# Designing a nanobody against a PRC-barrel domain-containing protein

The target is a PRC-barrel domain-containing protein from Actinomycetota, possibly a single domain of it.

Target sequence: MWGRSASEVLSLPVRLHGIQLGRPVEALLDPASDRLLGFEIVCGDGARRFLPFAVARLGTDEIALDSALALIDERDVGYYRRRSRTLAEAGYEDPWIDDDGGVHEALSAA

Starting nanobody, numbered sequentially rather than by an antibody scheme: QVQLVESGGGLVQAGGSLRLSCAASGSISSLAIIGWYRQAPGKQRELVAAIKPLDPLRYADSVKGRFTLSRDNAKNTVYLQMNSLKPEDTAVYYCNVLARREYWGQGTQVTVSS

The predicted pose of the binder on its target:
């Protein structure tokens, strides 16, 4: 498979060098193209942060980061929310996310 | 693989200006985080200025109003214009690109004399 199911991706922990920093609670899409901009993450301190897709790696068991700077602070999450729509709002049935951030219906990927 | 080459450092008198350049070996995504960090002897590396995804600029409080970060996408180059330099700005300045992997330049020395 070229991609991963969105529900699987949203169940993965976000880790920096093996240390869990948080977990995704939402995927945020570019409203014009429906490409993945990134994830809204809930972190251990309870804060919500934005993880850009371009700075993350989807691994088998984790969403991996090279730096804590990849997690954009709660103060700026609204900037990205106002410029996106959520995967849930997009209305996909069983969507898949490919390596380049494309979002697909499961039926079109079969 | 991205390689980063910094230039533009040097010795300057207090109140002077320098422009640092960071040339990347390839295209840098608009969704990458690109920035300048600095490290003085005996201190931890600190953020100076960064471009965040979709191009919001962020500056350390100590440099706001004096430093300006910009990019030239056609040249794959990021600039840090440093004005009104102070001796406290003396440090090695590092270019950083955070994409799928984190890349650092080798650093360029900035020395501000009184």
């Amino acid at each position: 498979m070229w991609g991963r199911s969105a529900s699987e991706v949203l169940s993965l922990p976000v880790r920096l060098h093996g240390i869990q920093l948080g977990r995704p609670v939402e995927a945020l899409l570019d409203p014009a193209s429906d490409r993945l901009l990134g994830f809204e993450i809930v972190c251990g301190d309870g804060a919500r942060r934005f993880l850009p897709f371009a700075v993350a790696r989807l691994g088998t068991d984790e969403i991996a980061l090279d730096s804590a700077l990849a997690l954009i602070d709660e103060r700026d999450v609204g900037y990205y929310r106002r410029r996106s729509r959520t995967l849930a709002e997009a209305g996909y049935e069983d969507p898949w996310i490919d390596d380049d951030g494309g979002v697909h219906e499961a039926l079109s990927a079969a | 693989q991205v390689q980063l080459v910094e230039s533009g450092g040097g010795l300057v008198q207090a109140g002077g200006s320098l422009r640092l350049s960071c040339a990347a070996s390839g295209s840098i995504s608009s969704l990458a985080i690109i920035g300048w960090y600095r490290q003085a002897p005996g201190k931890q590396r600190e953020l100076v200025a960064a471009i965040k995804p979709l191009d919001p600029l962020r500056y350390a409080d100590s440099v706001k109003g004096r430093f300006t970060l910009s990019r030239d996408n056609a040249k794959n180059t990021v600039y840090l214009q440093m004005n009104s330099l102070k001796p406290e700005d003396t440090a090695v300045y590092y270019c950083n690109v955070l994409a799928r992997r984190e890349y650092w330049g080798q650093g360029t020395q900035v020395t501000v004399s009184s």

All structures and outcomes here are computed predictions, not measurements of binding.

## Step 1

What does L98->W/R101->N, in CDR3, do to the starting design?

Result: The calculation disfavors it, and the starting design remains the current lead. Binder L98 lies against target V55, S67, L69 and A70, while binder R101 forms a salt bridge with target D66 despite being near the positive target R57. The variant has no reliable pose. Tryptophan may crowd the leucine's site, and neutral asparagine cannot form a salt bridge.

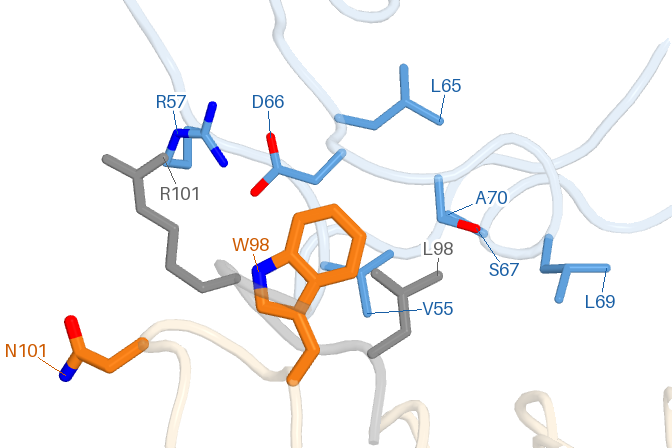
L98->W/R101->N near target V55, R57, D66 and L69, with old side chains gray, new ones orange and target residues blue. Here and below, any dashes link polar atoms that lie close in one sampled model; the discussion ignores those that don't recur across predictions.

## Step 2

How does I33->Y/R100->K, in CDR1 and CDR3, compare with the current lead?

Result: The modelled interaction gets stronger, and both changes carry forward. Binder Y33 keeps isoleucine's contacts with target V55 and A70, reaches I72, and hydrogen-bonds to the backbone of L69 and A70. Binder K100 loses arginine's bond to target F53, keeps those to A54, A56 and R57, and rests against R57.

Elsewhere, binder Y37 leaves target L69, binder L98 leaves target V55, and binder R58 loses its salt bridge to target D76. The new contacts apparently outweigh these losses, though neither change can be credited alone.

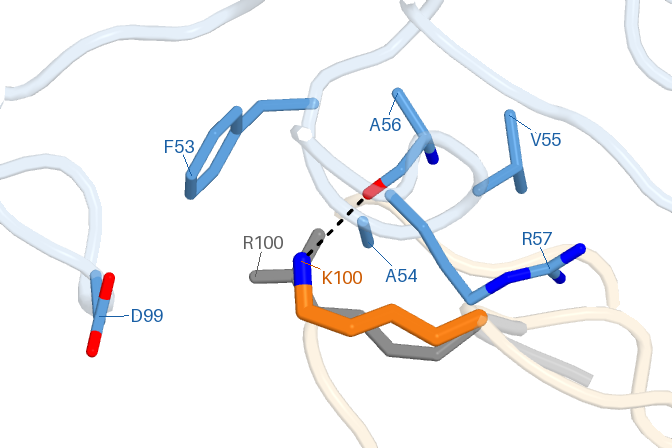
R100->K beside target F53, A54, A56 and R57.

## Step 3

What follows from L31->G/Y33->S, both in CDR1?

Result: The pair is strongly disfavored by the calculation. In the current lead, binder L31 touches target L37 and A54, and binder Y33 covers target V55, A70 and I72. No dependable pose emerges for the variant. Glycine and serine probably leave too little side chain to cover these nonpolar surfaces.

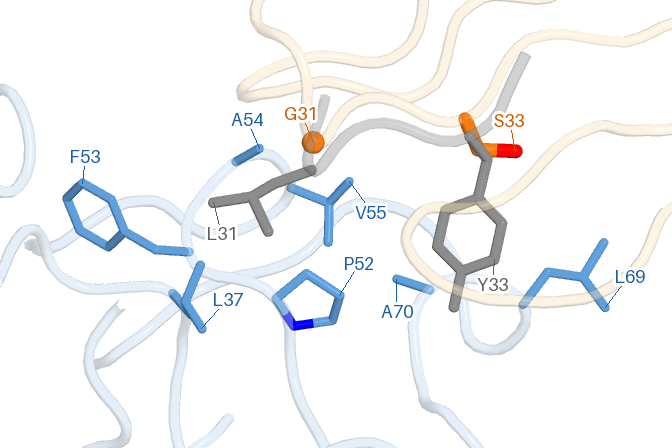
L31->G/Y33->S near target L37, A54, V55 and A70.

## Step 4

How does the design respond to Y33->L/D55->E, in CDR1 and CDR2?

Result: The modelled interaction gets weaker. Leucine lacks the hydroxyl with which binder Y33 can bond to the backbone of target L69 and A70, whereas binder D55 only grazes target Y79. Position 33 is therefore the likelier cause, but the variant's placement is too uncertain to confirm it.

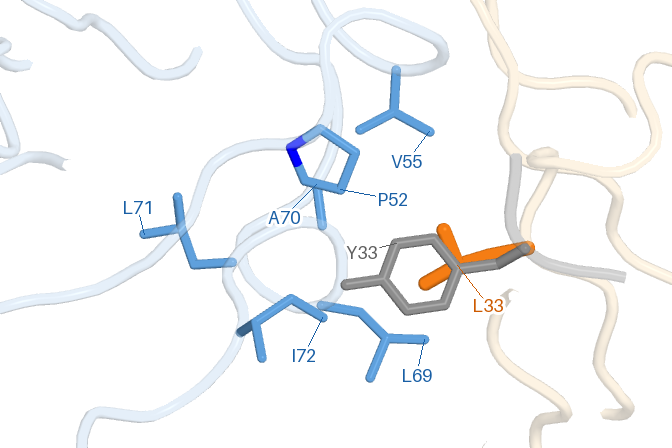
Y33->L beside target V55, L69, A70 and I72.

## Step 5

What is the effect of L98->T/R101->F, in CDR3?

Result: The calculation disfavors this by a wide margin. Threonine is shorter and more polar than binder L98, which now rests on target S67 and A70. Phenylalanine removes the charge that pairs binder R101 with target D66. As in step 1, altering both positions leaves no trustworthy pose, and either loss could be responsible.

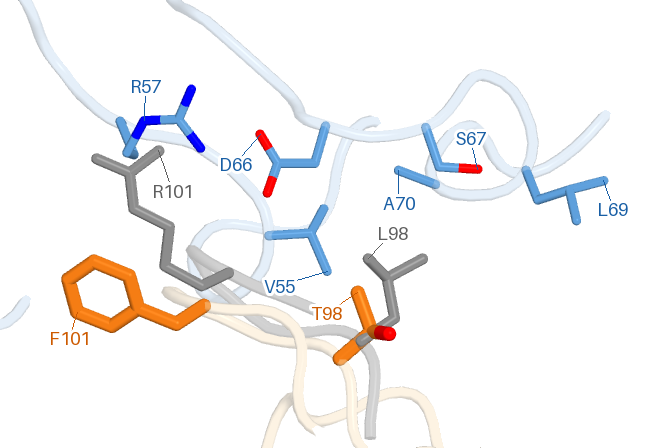
L98->T/R101->F laid onto the earlier design's pose, near target R57, D66, S67 and A70.

## Step 6

Where does L31->M/K100->R, in CDR1 and CDR3, leave the design?

Result: It is disfavored by the calculation. Methionine puts a more flexible chain where binder L31 meets target L37 and A54. Arginine keeps the charge of binder K100 but brings a broader tip to the target loop around A56 and R57. The variant cannot be placed reliably, and since the starting design accommodates arginine, the old contacts offer no clear explanation.

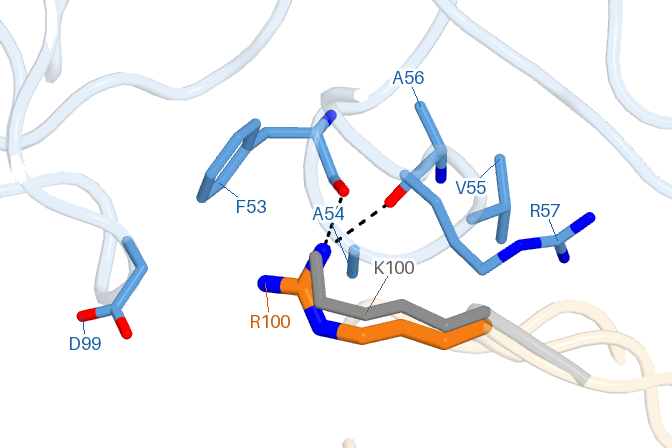
K100->R near target F53, A54, A56 and R57.

## Step 7

How does L31->F/L98->V, in CDR1 and CDR3, fare?

Result: The modelled interaction gets much weaker, with no credible pose. Both positions stay hydrophobic, so shape may be the issue. Phenylalanine could be too bulky where binder L31 meets target L37 and A54, and valine too short to reach target S67 and A70 as binder L98 does.

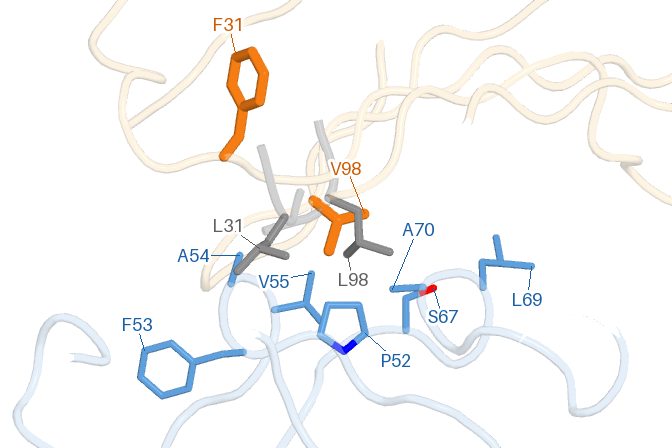
L31->F/L98->V near target A54, V55, S67 and A70.

## Step 8

What happens with Y33->F/K100->L, in CDR1 and CDR3?

Result: The calculation heavily disfavors the pair. Phenylalanine keeps the ring of binder Y33 but cannot hydrogen-bond to the backbone of target L69 and A70. Leucine likewise lacks the amine that binder K100 offers to the backbone of target A56. Losing these polar groups is a plausible cause, although no firm pose is available to check.

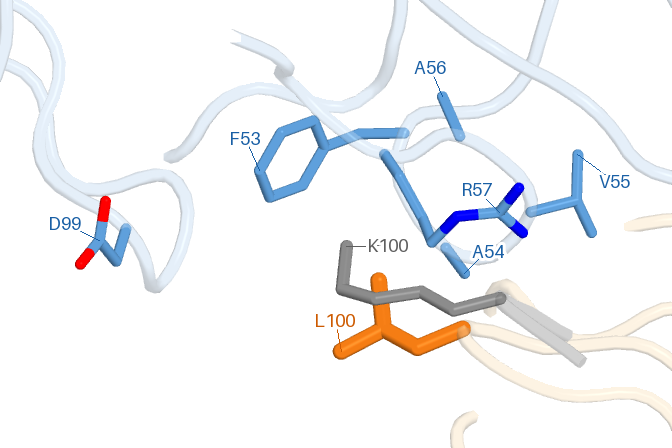
K100->L beside target A54, A56 and R57.

## Step 9

What does A32->Y/P56->L, in CDR1 and CDR2, do to the current lead?

Result: The calculation favors it, and it becomes the current lead. Binder A32 hardly reaches target A54, whereas Y32 sits against it. Binder P56 touches only target Y79, while L56 spreads over D76, Y79 and Y80 on the target's helix. Both larger side chains plausibly fill unused space.

Binder R58 also regains its salt bridge to target D76, and binder Y33 adds contacts with target P52 and L69. In exchange, binder L31 leaves target L37, binder P53 stops packing against target Y80, and binder K100 loses its backbone bond to target A54.

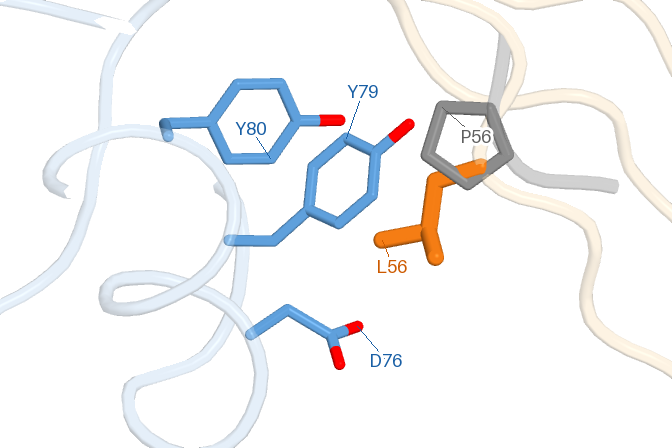
P56->L beside target D76, Y79 and Y80.

## Step 10

How does L56->I/R101->N, in CDR2 and CDR3, compare?

Result: The modelled interaction becomes far weaker, and no convincing pose remains. Isoleucine branches closer to the backbone than leucine and may fit target D76, Y79 and Y80 less well. Binder R101 only brushes target D66 in the current lead, which points toward position 56, though the arginine's charge may still matter.

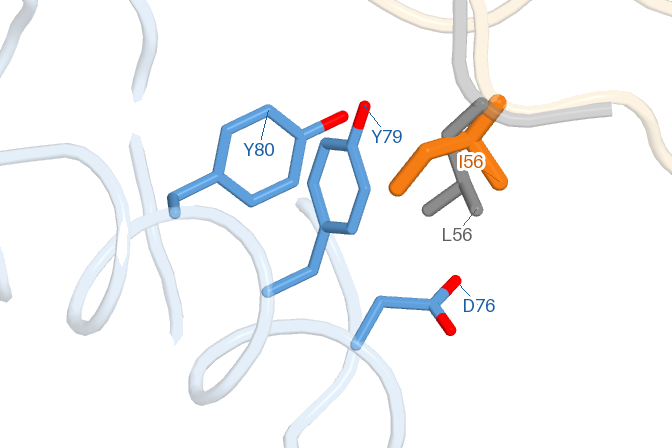
L56->I beside target D76, Y79 and Y80.

## Step 11

What comes of L56->P/K100->R, in CDR2 and CDR3?

Result: This is sharply disfavored by the calculation. Both changes restore starting residues, yet the variant finds no reliable pose. Proline presumably gives up the reach of binder L56 to target D76 and Y80, and arginine may disturb the fit of binder K100 at target A56 and R57. Residues tolerated in one design need not suit another.

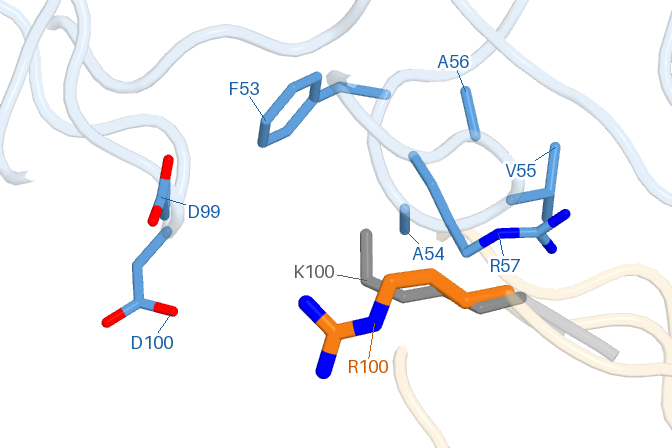
K100->R near target A54, A56, R57 and D99.

## Step 12

What is the outcome of Y32->A/K100->R, in CDR1 and CDR3?

Result: The modelled interaction gets weaker. Binder A32 keeps little of tyrosine's contact with target A54. Binder R100 trades lysine's bonds to target A56 and R57 for contact with F53 and hydrogen bonds to the backbone of target A54 and D99.

Binder L31 regains target L37, but binder L98 loses target S67 and L69, and binder E102 loses its bond to target D66. The pattern suggests a looser CDR3, without showing which change causes it.

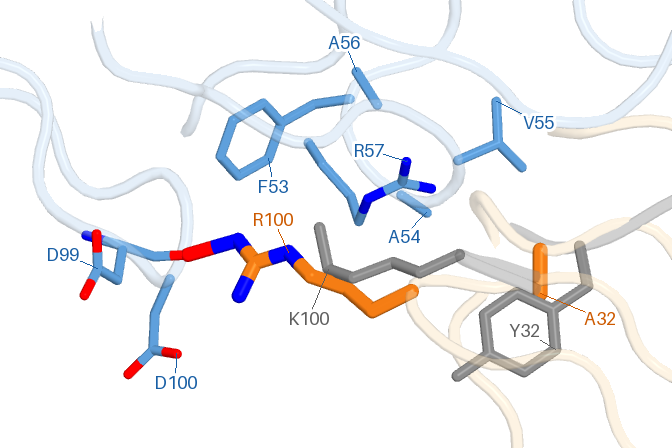
Y32->A/K100->R near target F53, A54, R57 and D99.

## Step 13

How does the design take Y33->W/A99->L, in CDR1 and CDR3?

Result: The calculation disfavors the variant. Binder Y33 contacts target P52, V55, L69, A70 and I72 and bonds to the A70 backbone, but W33 only skims L69. Binder L99, like alanine, makes little contact with target A54 and V55. Binder L54 gains target R83 and binder K100 gains target A54, while binder L98 loses target S67. The likeliest cost is that tryptophan fails to settle into the patch that tyrosine covers.

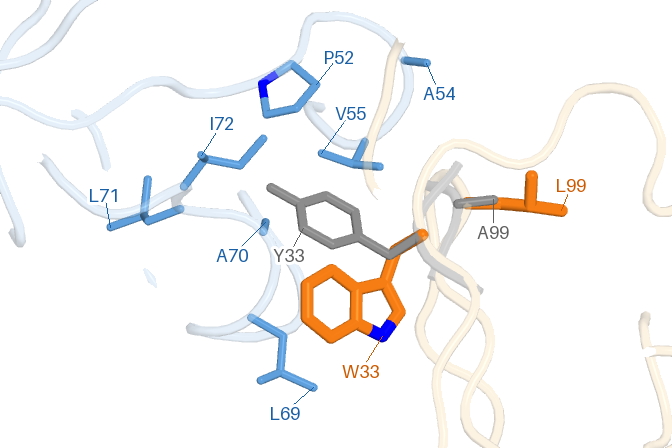
Y33->W/A99->L near target A54, V55, L69 and I72.

## Step 14

What does Y33->I/K52->F, in CDR1 and CDR2, bring about?

Result: The modelled interaction gets much stronger, and both changes enter the current lead. Binder I33, the starting residue, touches only target V55 and L69. Binder F52 gives up lysine's salt bridge to target D76 and lies against L69 and I72. Binder L47, in the framework, joins them on target L69, and binder L54 reaches target R83. Binder L31 loses target A54, and binder E102 loses a hydrogen bond to target S67.

The two changes may be complementary, with the smaller residue at 33 making room for a ring at 52. Covering this hydrophobic patch seems worth more than the polar bonds surrendered.

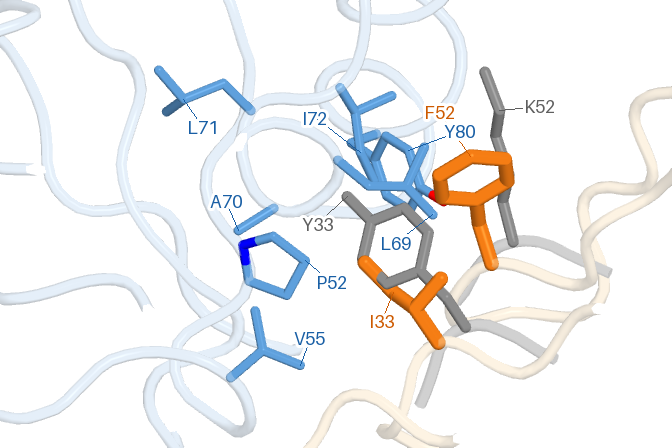
Y33->I/K52->F beside target V55, L69, A70 and I72.

## Step 15

What is predicted for Y32->T/L56->F, in CDR1 and CDR2?

Result: The calculation strongly disfavors it. Binder T32 only grazes target A54 and V55, where tyrosine rests fully on A54. Binder F56 keeps target D76 and Y79 but loses Y80, perhaps because a flat ring cannot follow the helix surface as leucine does. New contacts from binder Y37 to target L69 and from binder K100 to target A54 do not compensate.

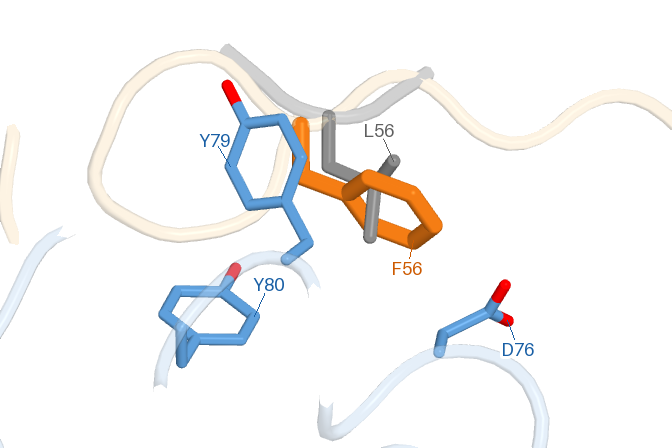
L56->F beside target D76, Y79 and Y80.

## Step 16

How does Y32->A/L56->Y, in CDR1 and CDR2, turn out?

Result: The modelled interaction is much weaker. Binder A32 makes no consistent contact, giving up target A54. Binder Y56 touches target D76 and Y79 and hydrogen-bonds to D76, but misses Y80, and binder R58 loses its salt bridge to D76. Binder Y37 and K100 gain the same contacts as in step 15. Both steps pair a small residue at 32 with a ring at 56, so the two effects cannot be separated.

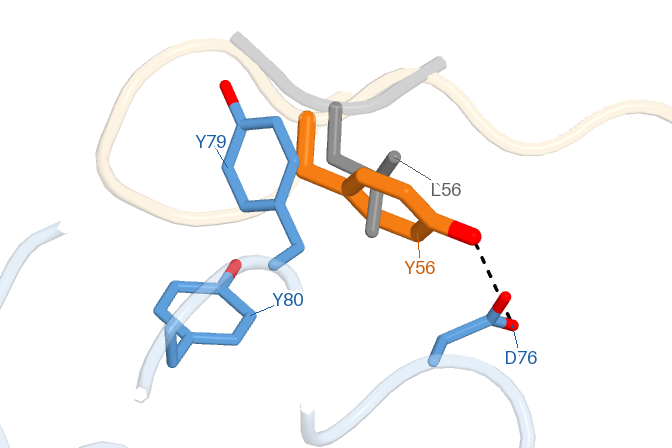
L56->Y beside target D76, Y79 and Y80.

## Step 17

What is the effect of Y32->L/D55->E, in CDR1 and CDR2?

Result: The modelled interaction is essentially unchanged, so the current lead stays. Binder L32 rests on target A54 as tyrosine does, and binder E55, like aspartate, scarcely meets target Y79. Position 32 appears to need enough bulk to reach target A54, but not necessarily a ring.

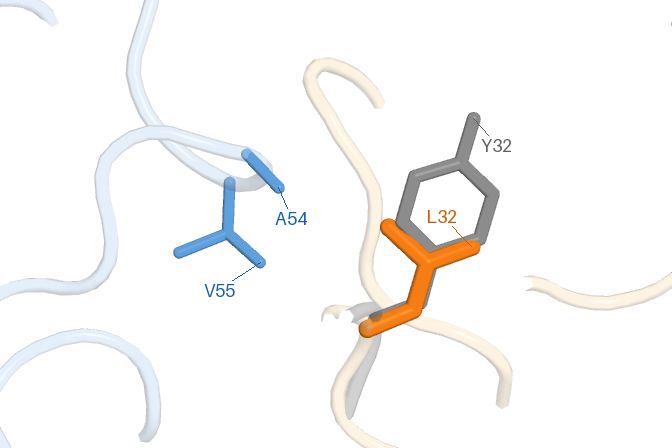
Y32->L beside target A54 and V55.

## The resulting design

The best design comes from step 14 and differs from the start by A32->Y/K52->F/P56->L/R100->K. The calculation favors it strongly over the starting nanobody and models its interface with confidence.

Final sequence: QVQLVESGGGLVQAGGSLRLSCAASGSISSLYIIGWYRQAPGKQRELVAAIFPLDLLRYADSVKGRFTLSRDNAKNTVYLQMNSLKPEDTAVYYCNVLAKREYWGQGTQVTVSS

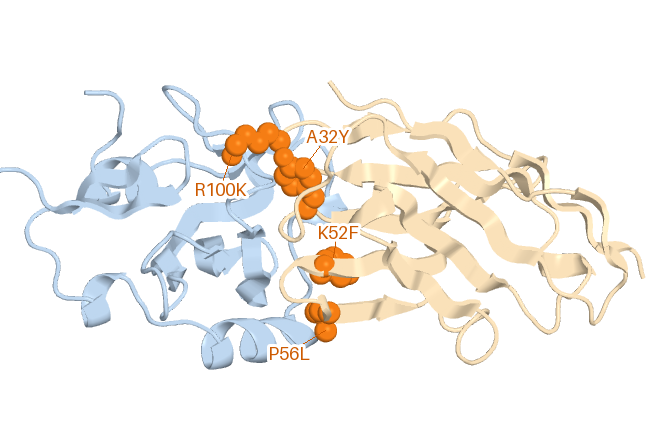
The whole final complex, with the target pale blue, the binder pale orange and side chains that differ from the start as orange spheres.

## What this target wants from a binder

Because every step pairs two changes, preferences at single positions are inferences. The predictions favor hydrophobic cover of target V55, L69, A70 and I72, shared among binder I33, L47, F52 and L98. Tyrosine also serves at 33 alongside K52, but the I33 and F52 pairing is preferred.

On the target helix, they favor leucine at binder 56, spanning target D76, Y79 and Y80. Binder P53 and L54 add backbone hydrogen bonds to target Y80 and Y79, and binder R58 supplies a positive charge for target D76.

Along the target loop from F53 to R57, they favor a sizeable residue at binder 32, tyrosine or leucine, against target A54, and lysine at binder 100 for bonding to the loop's backbone. Binder R101 and E102 hold target D66 through a salt bridge and a backbone hydrogen bond.

The predictions disfavor variants that shrink binder 32, put serine, leucine, phenylalanine or tryptophan at 33, or replace L31, L56, L98, K100 or R101 with the residues tried. Matching the shape of each patch appears to matter more than adding bulk.